# Reading the interface between a minibinder and a YdhG-like domain

The starting design is a helical minibinder of 65 residues. It lays its second and third helices, and the loop joining them, against a YdhG-like domain-containing protein, of which the sequence below may be just one domain. All structures and binding effects here are computed, and none has been measured.

Target sequence: MEPVKITYESIDDYITQAPLEIRKKLEAVRKVIHEAAPEAEEKISYQMPTFFLHGNLVHFAAFKKHIGFYPAPSGIEAFQEELAQYKGAKGSVQFPLDKPLPLDLISRIVKFRAAENREKAAAKAKK

Starting binder sequence: MSERERKRARVLARFRAVVEENPSLQELFDWLNDPDLSNEMWDELAERAEALMERHERRKAARLQ

A model of the two together, with the target as the first chain:
């Protein structure tokens, strides 16, 4: 019959349903994003962990061999040199699960994106 | 045109119609529509899109009854 579709209500829910062996890495990504943008709200978008700060800030998700990180095209472009070692696309980058996560880089990307979102929100408020 | 290319075209065409009715899904569409997205990542994100499309179509069908 049809497979049961998994739906997630929160990042907690997502992580507790993930394979046991990757939960620490998922929590590390969640923690570094929260520390970089403490005002951001946690939510689920596209069945993926999402942080929101005046709009979608970043997303992340677990895949078979990597964590996908989605800091928008501007986040990818701004850190292009440091991200060159990873597989990626215009708005995404892959961090292999069999290697240490670049938590400092993730932190800096999130801070950049948070500043962008705050600036855009401030600009719209003056209108 | 390869079988993978045909599948991608069908999924994207169906998803575009859903995104037109639900603009909040535009970001996921843009990821799937990127030619540089790896096959592995495309396949994983497409599963999410298919689930969202099925949910959307069921809700739309329920409203028409």
């Amino acid at each position: 019959m049809e497979p049961v579709k998994i739906t997630y209500e929160s990042i907690d829910d997502y992580i507790t349903q993930a394979p046991l062996e990757i939960r620490k890495k998922l929590e590390a990504v969640r923690k570094v994003i929260h520390e970089a943008a403490p005002e951001a709200e946690e939510k689920i978008s596209y069945q993926m962990p999402t942080f929101f700060l005046h709009g979608n800030l970043v997303h992340f998700a677990a895949f078979k061999k990597h964590i996908g990180f989605y800091p928008a095209p501007s986040g990818i472009e701004a850190f292009q040199e440091e991200l060159a070692q990873y597989k990626g696309a215009k708005g995404s980058v892959q961090f292999p699960l069999d290697k240490p996560l670049p938590l400092d880089l993730i932190s800096r990307i999130v801070k950049f994106r948070a500043a962008e979102n705050r600036e855009k929100a401030a600009a719209k408020a003056k209108k | 045109m390869s079988e993978r290319e045909r599948k991608r075209a069908r999924v994207l065409a169906r998803f575009r119609a859903v995104v037109e009715e639900n603009p909040s899904l535009q970001e996921l569409f843009d990821w799937l529509n990127d030619p540089d997205l790896s096959n592995e990542m495309w396949d994983e994100l497409a599963e999410r899109a298919e689930a969202l499309m099925e949910r959307h179509e069921r809700r739309k069908a329920a409203r028409l009854q």

In binder helix 2, Ser24, Leu25, Glu27, Leu28 and Trp31 gather around target Tyr46, with Glu27 and Trp31 also reaching target His59. The binder's loop runs beside the target segment from Ala89 to Gln94. Helix 3 covers target Phe63 and Tyr70, passes Gln47 and Met48, and reaches Lys5. Each step changes the binder and is compared with the baseline, the best design so far.

## Step 1: Asp36 to Val and Ser38 to Leu

In the binder's loop, Asp36 rests against target Ala89 and Ser38 hydrogen-bonds to target Gln94. The variant with Val and Leu is expected to bind more weakly than the baseline.

It has no reliable modelled placement, so its contacts cannot be read. Hydrocarbon side chains cannot make hydrogen bonds and may suit this loop poorly, though either substitution could be responsible. Neither is kept.

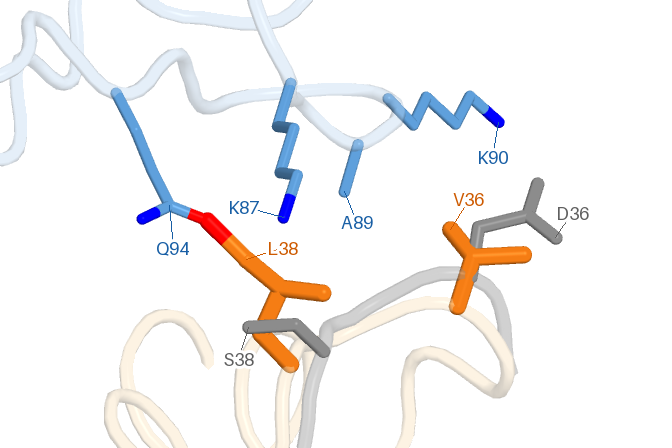
Asp36 to Val and Ser38 to Leu, with old side chains in gray, new ones in orange, and target Lys87, Ala89, Lys90 and Gln94 in blue. In every panel, a dashed line is a polar contact in that particular model; the text follows the consensus of the predictions, so the two can differ.

## Step 2: Leu37 to Gln and Ala51 to Ile

Loop residue Leu37 grazes target Ala89 and Ser92, while Ala51 in helix 3 just reaches target Lys5. With Gln and Ile, the modelled binder appears to hold the target more tightly.

Gln37 keeps the same light contacts, Ile51 brushes target Ile6, and binder Met41 gains packing against target Phe63. A more polar loop or a bulkier residue at 51 might settle the binder, but their effects cannot be separated. Both enter the baseline.

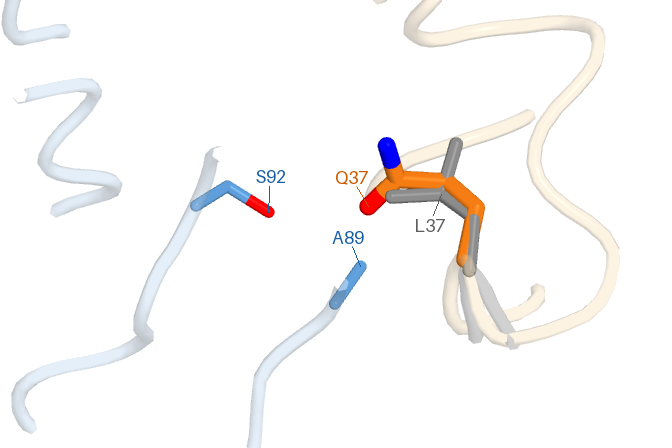
Leu37 to Gln beside target Ala89 and Ser92.

## Step 3: Glu40 to Asp and Glu44 to Asp

Both substitutions shorten an acidic side chain in helix 3. Glu40 skims target His66, and Glu44 lies against target Phe63. Predicted affinity for this variant goes up sharply.

Asp44 still packs against Phe63, Asp40 lightly meets target Phe63, His66 and Gln94, and binder Gln37 gains a hydrogen bond to target Ser92. Shorter side chains may let the helix and loop seat more closely. Both are carried forward.

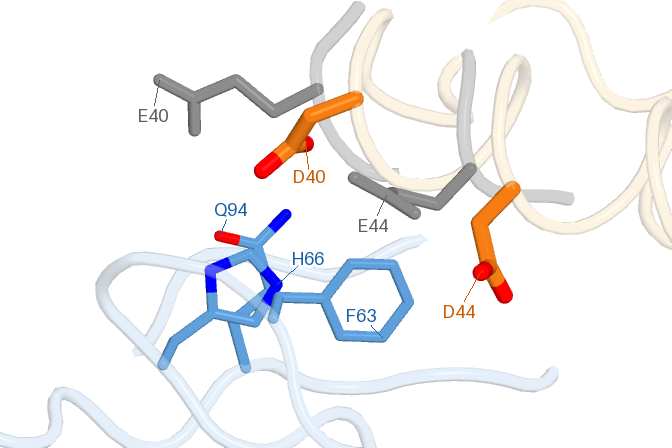
Glu40 to Asp and Glu44 to Asp near target Phe63, His66 and Gln94.

## Step 4: Asp40 to Glu

Asp40, on the fringe of target Phe63, His66 and Gln94, returns to Glu. The variant is expected to bind on par with the baseline.

Glu40 packs against Phe63, while binder Met41 loses its packing with His66. Because this variant keeps Asp44 and still does as well, the previous gain probably comes mainly from position 44. The baseline retains Asp40.

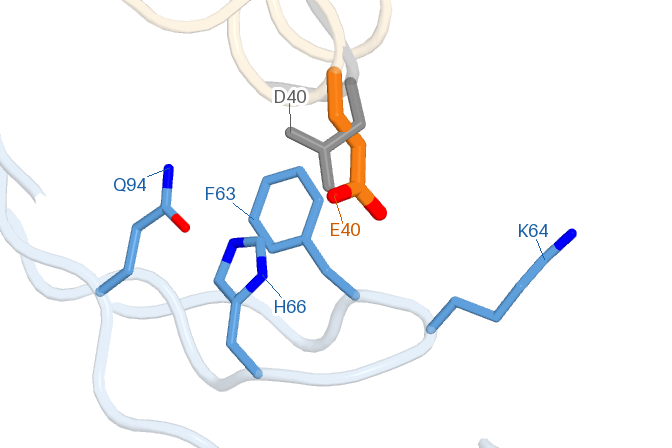
Asp40 to Glu with target Phe63, Lys64, His66 and Gln94.

## Step 5: Arg55 to Ser

Arg55, late in helix 3, makes only glancing contact with target Thr7 and Gln47. With Ser, the binder is predicted to bind less tightly.

Ser55 has no lasting contact with the target. The loss may reflect its shorter reach, the missing charge or serine's weaker preference for helices. Arg55 stays.

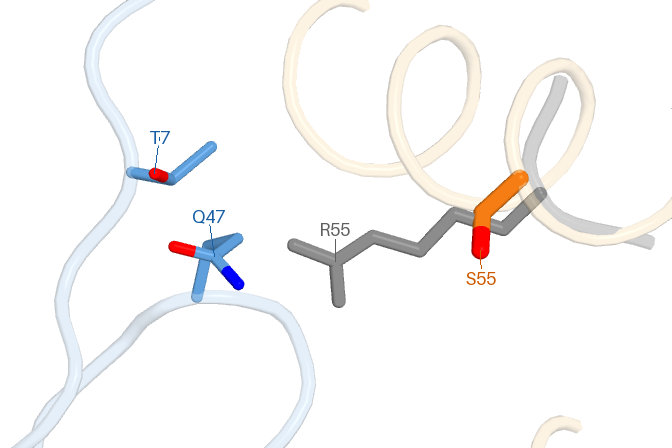
Arg55 to Ser near target Thr7 and Gln47.

## Step 6: Gln37 to Ile and Ile51 to Gln

In the current baseline, Gln37 hydrogen-bonds to target Ser92, and Ile51 packs against target Thr7 and Gln47. Predicted affinity drops steeply when the two residues trade places.

Ile37 finds no steady partner, and Gln51 only brushes target Lys5, Ile6 and Gln47. Binder Leu45 also loses its packing with target Tyr70, as does binder Arg48 with target Tyr46, suggesting that helix 3 loosens more widely. Both substitutions are dropped.

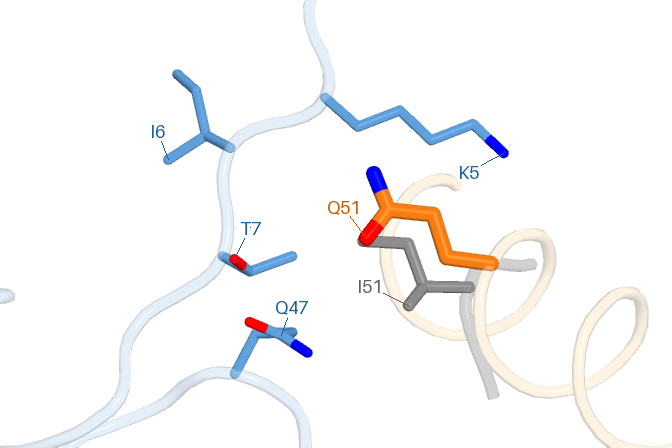
Ile51 to Gln among target Lys5, Ile6, Thr7 and Gln47.

## Step 7: Leu28 to Met and Leu45 to Glu

Leu28 in helix 2 leans on target Tyr46, and Leu45 in helix 3 on target Tyr70. The variant with Met and Glu is expected to bind about as well as the baseline.

The binder sits differently, with Met28 against target Tyr46 and Gln47, and Glu45 hydrogen-bonded to Tyr70. Tyrosine offers a hydroxyl as well as a ring, so a polar contact may make up for lost packing. The baseline is unchanged.

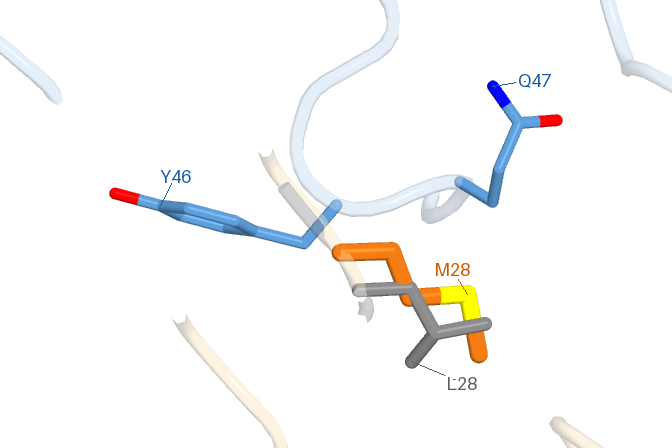
Leu28 to Met by target Tyr46 and Gln47, with the old binder laid onto the new pose.

## Step 8: Glu54 to Asp

Glu54 in helix 3 forms a salt bridge with target Lys5 in the starting design, but hardly meets it in the baseline. With Asp, the modelled binder appears to bind about as tightly.

Asp54 keeps the charge and the faint contact, so length seems to matter little here. Glu54 remains.

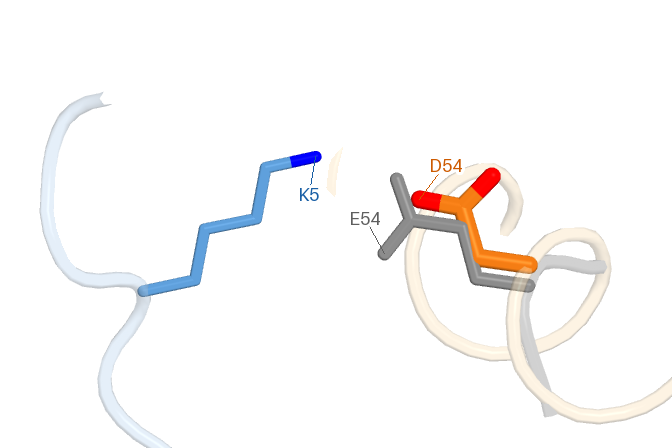
Glu54 to Asp beside target Lys5.

## Step 9: Gln37 to Ser and Ser38 to Gln

In the binder's loop, Gln37 hydrogen-bonds to target Ser92 and Ser38 to target Gln94. Predicted affinity for the swapped pair falls a long way.

No dependable pose emerges. Both positions remain polar, which suggests that polarity is not enough and that side-chain length must match the distance to a partner. The swap is discarded.

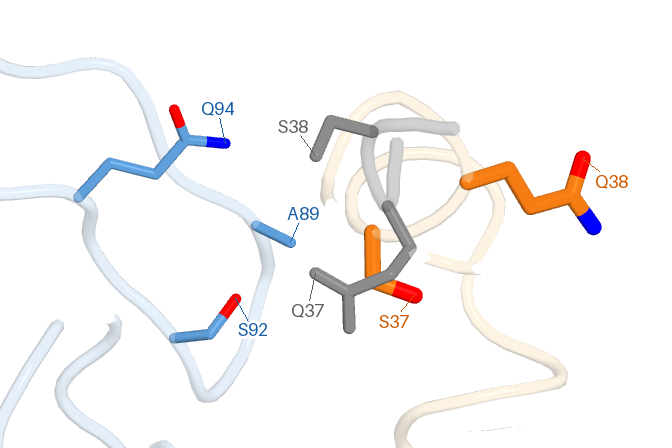
Gln37 to Ser and Ser38 to Gln, laid onto the earlier design's pose, near target Ala89, Ser92 and Gln94.

## Step 10: Leu52 to Arg

Leu52 presses against target Tyr46 from helix 3. The Arg variant is expected to bind far more weakly than the baseline.

Its position on the target is uncertain. A long, charged side chain plausibly disrupts the largely nonpolar packing around Tyr46. Leu52 is retained.

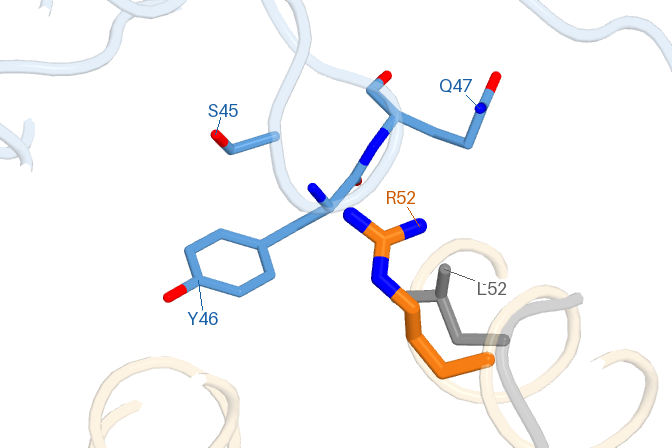
Leu52 to Arg, laid onto the earlier design's pose, with target Ser45, Tyr46 and Gln47.

## Step 11: Met41 to Thr

Met41, early in helix 3, nestles among target Phe63, His66, Tyr70 and Gln94. With Thr, the binder is predicted to hold the target much less tightly.

The binder adopts another pose, in which Thr41 hydrogen-bonds to target Ser92. Short, branched threonine probably cannot fill the space that flexible methionine occupies. Met41 stays.

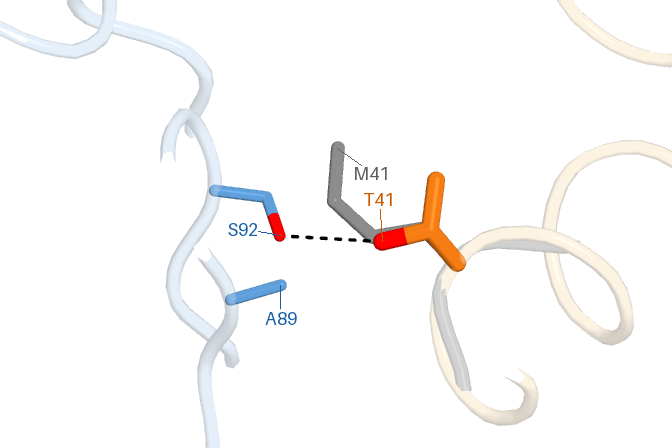
Met41 to Thr near target Ala89 and Ser92, with the old binder laid onto the new pose.

## Step 12: Glu27 to Val

Glu27 in helix 2 hydrogen-bonds to target Tyr46, Asn56 and His59, and also packs against the tyrosine and histidine. Predicted affinity for the Val variant goes down sharply.

Val27 retains only the packing with Tyr46. This polar patch likely needs the reach and hydrogen-bond acceptors that glutamate supplies. The baseline keeps Glu27.

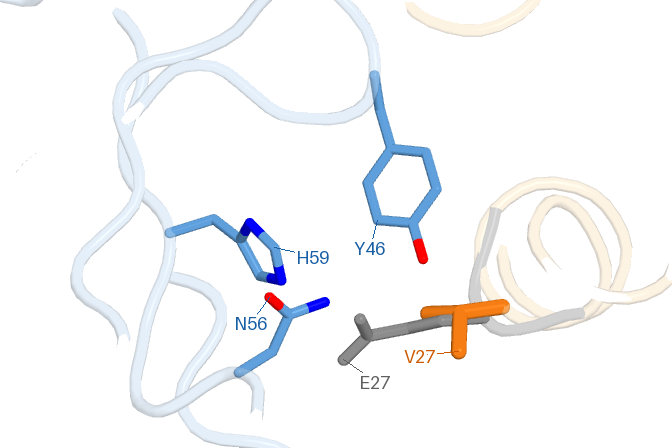
Glu27 to Val facing target Tyr46, Asn56 and His59.

## Step 13: Met41 to His and Glu50 to Gln

Met41 fills the space between target Phe63, His66, Tyr70 and Gln94, while Glu50, farther along helix 3, grazes target Lys5. The variant with His and Gln is expected to show weaker binding than the baseline.

His41 keeps all those neighbours and adds hydrogen bonds to His66, Tyr70 and Gln94, and Gln50 still grazes Lys5. The contacts do not explain the loss. Burying a polar ring or removing a negative charge could each carry a cost. Neither substitution is kept.

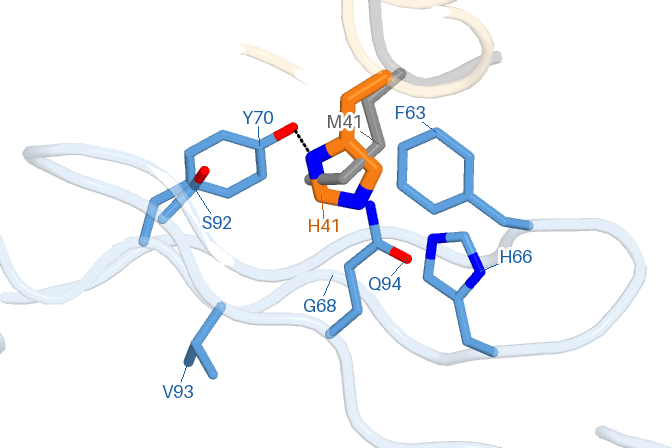
Met41 to His among target residues including Phe63, His66, Tyr70 and Gln94.

## Step 14: Glu50 to Asn

Glu50, with its light touch on target Lys5, now changes alone. With Asn, the modelled binder appears to bind less tightly.

Asn50 makes no persistent target contact. Both variants that neutralize this position fare worse, which fits a useful attraction to Lys5 and means His41 cannot be assigned the blame in step 13. Glu50 remains.

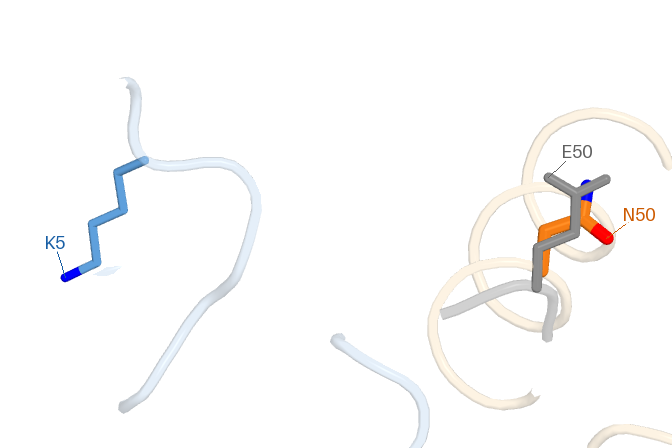
Glu50 to Asn near target Lys5.

## Step 15: Trp31 to Leu

Trp31 in helix 2 spreads across target Tyr46, Met48, His59 and Tyr70. Predicted affinity for the Leu variant goes up.

Leu31 packs against target Tyr70 and Gly91, and binder Glu27 loses its hydrogen bond to Tyr46. These contacts do not account for the gain, although a smaller hydrophobic side chain may fit with less crowding. Leu31 joins the baseline.

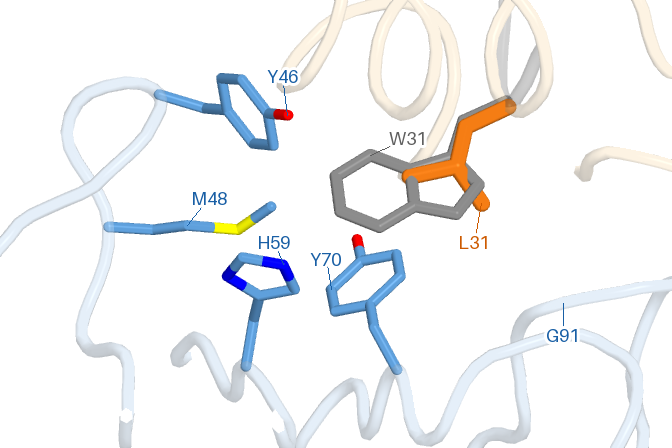
Trp31 to Leu with target Tyr46, Met48, His59, Tyr70 and Gly91.

## Step 16: Asp36 to Ile and Asp40 to Ser

Loop residue Asp36 lies against target Ala89, and Asp40 skims target Phe63, His66 and Gln94. The variant with Ile and Ser is expected to bind far more weakly than the baseline.

It cannot be placed reliably. As in step 1, a branched hydrophobic residue replaces Asp36, hinting that aspartate supports the loop's shape, but position 36 never changes alone. Both substitutions are dropped.

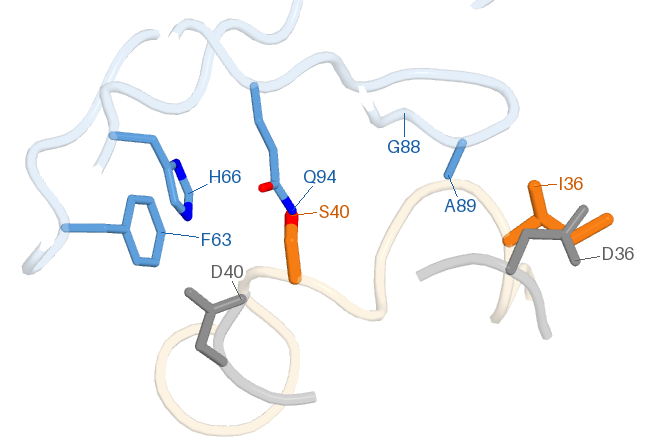
Asp36 to Ile and Asp40 to Ser, laid onto the earlier design's pose, near target Phe63, His66, Ala89 and Gln94.

## The resulting design

The best design comes from step 15 and carries Trp31 to Leu, Leu37 to Gln, Glu40 to Asp, Glu44 to Asp and Ala51 to Ile. Its predicted binding is far stronger than the starting design's, and its interface is modelled with confidence.

Final binder sequence: MSERERKRARVLARFRAVVEENPSLQELFDLLNDPDQSNDMWDDLAERAEILMERHERRKAARLQ

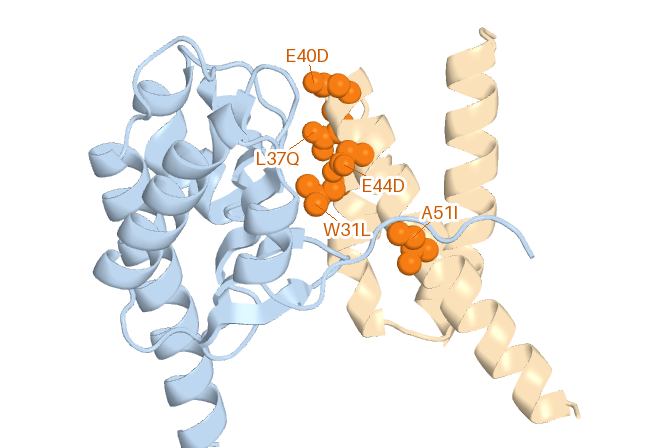
The whole final complex, with the target in pale blue, the binder in pale orange and side chains that differ from the start as orange spheres.

## What this target wants from a binder

The predictions favor nonpolar side chains against the target's aromatic rings. Binder Leu25, Leu28 and Leu52 surround target Tyr46, binder Leu31 and Leu45 cover target Tyr70, and Met41 fits between target Phe63, His66, Tyr70 and Gln94. Leu is preferred over Trp at binder position 31, and probably Asp over Glu at 44. Binder Arg48 and Ile51 extend the packing around target Gln47.

They also favor polar groups of the proper reach: binder Glu27 for target Asn56 and His59, Asp34 for the backbone of target Lys90, Gln37 for target Ser92, and Ser38 for target Gln94. Binder Glu50, which forms a salt bridge with target Lys5 in the final model, is worth keeping, as is Arg55, while positions 40 and 54 accept either acid.

The predictions argue against Val at binder position 27, Thr at 41 and Arg at 52. With less certainty, since those substitutions come in pairs, they also discourage hydrophobic residues at 36 to 38 and exchanging the loop's long and short polar side chains.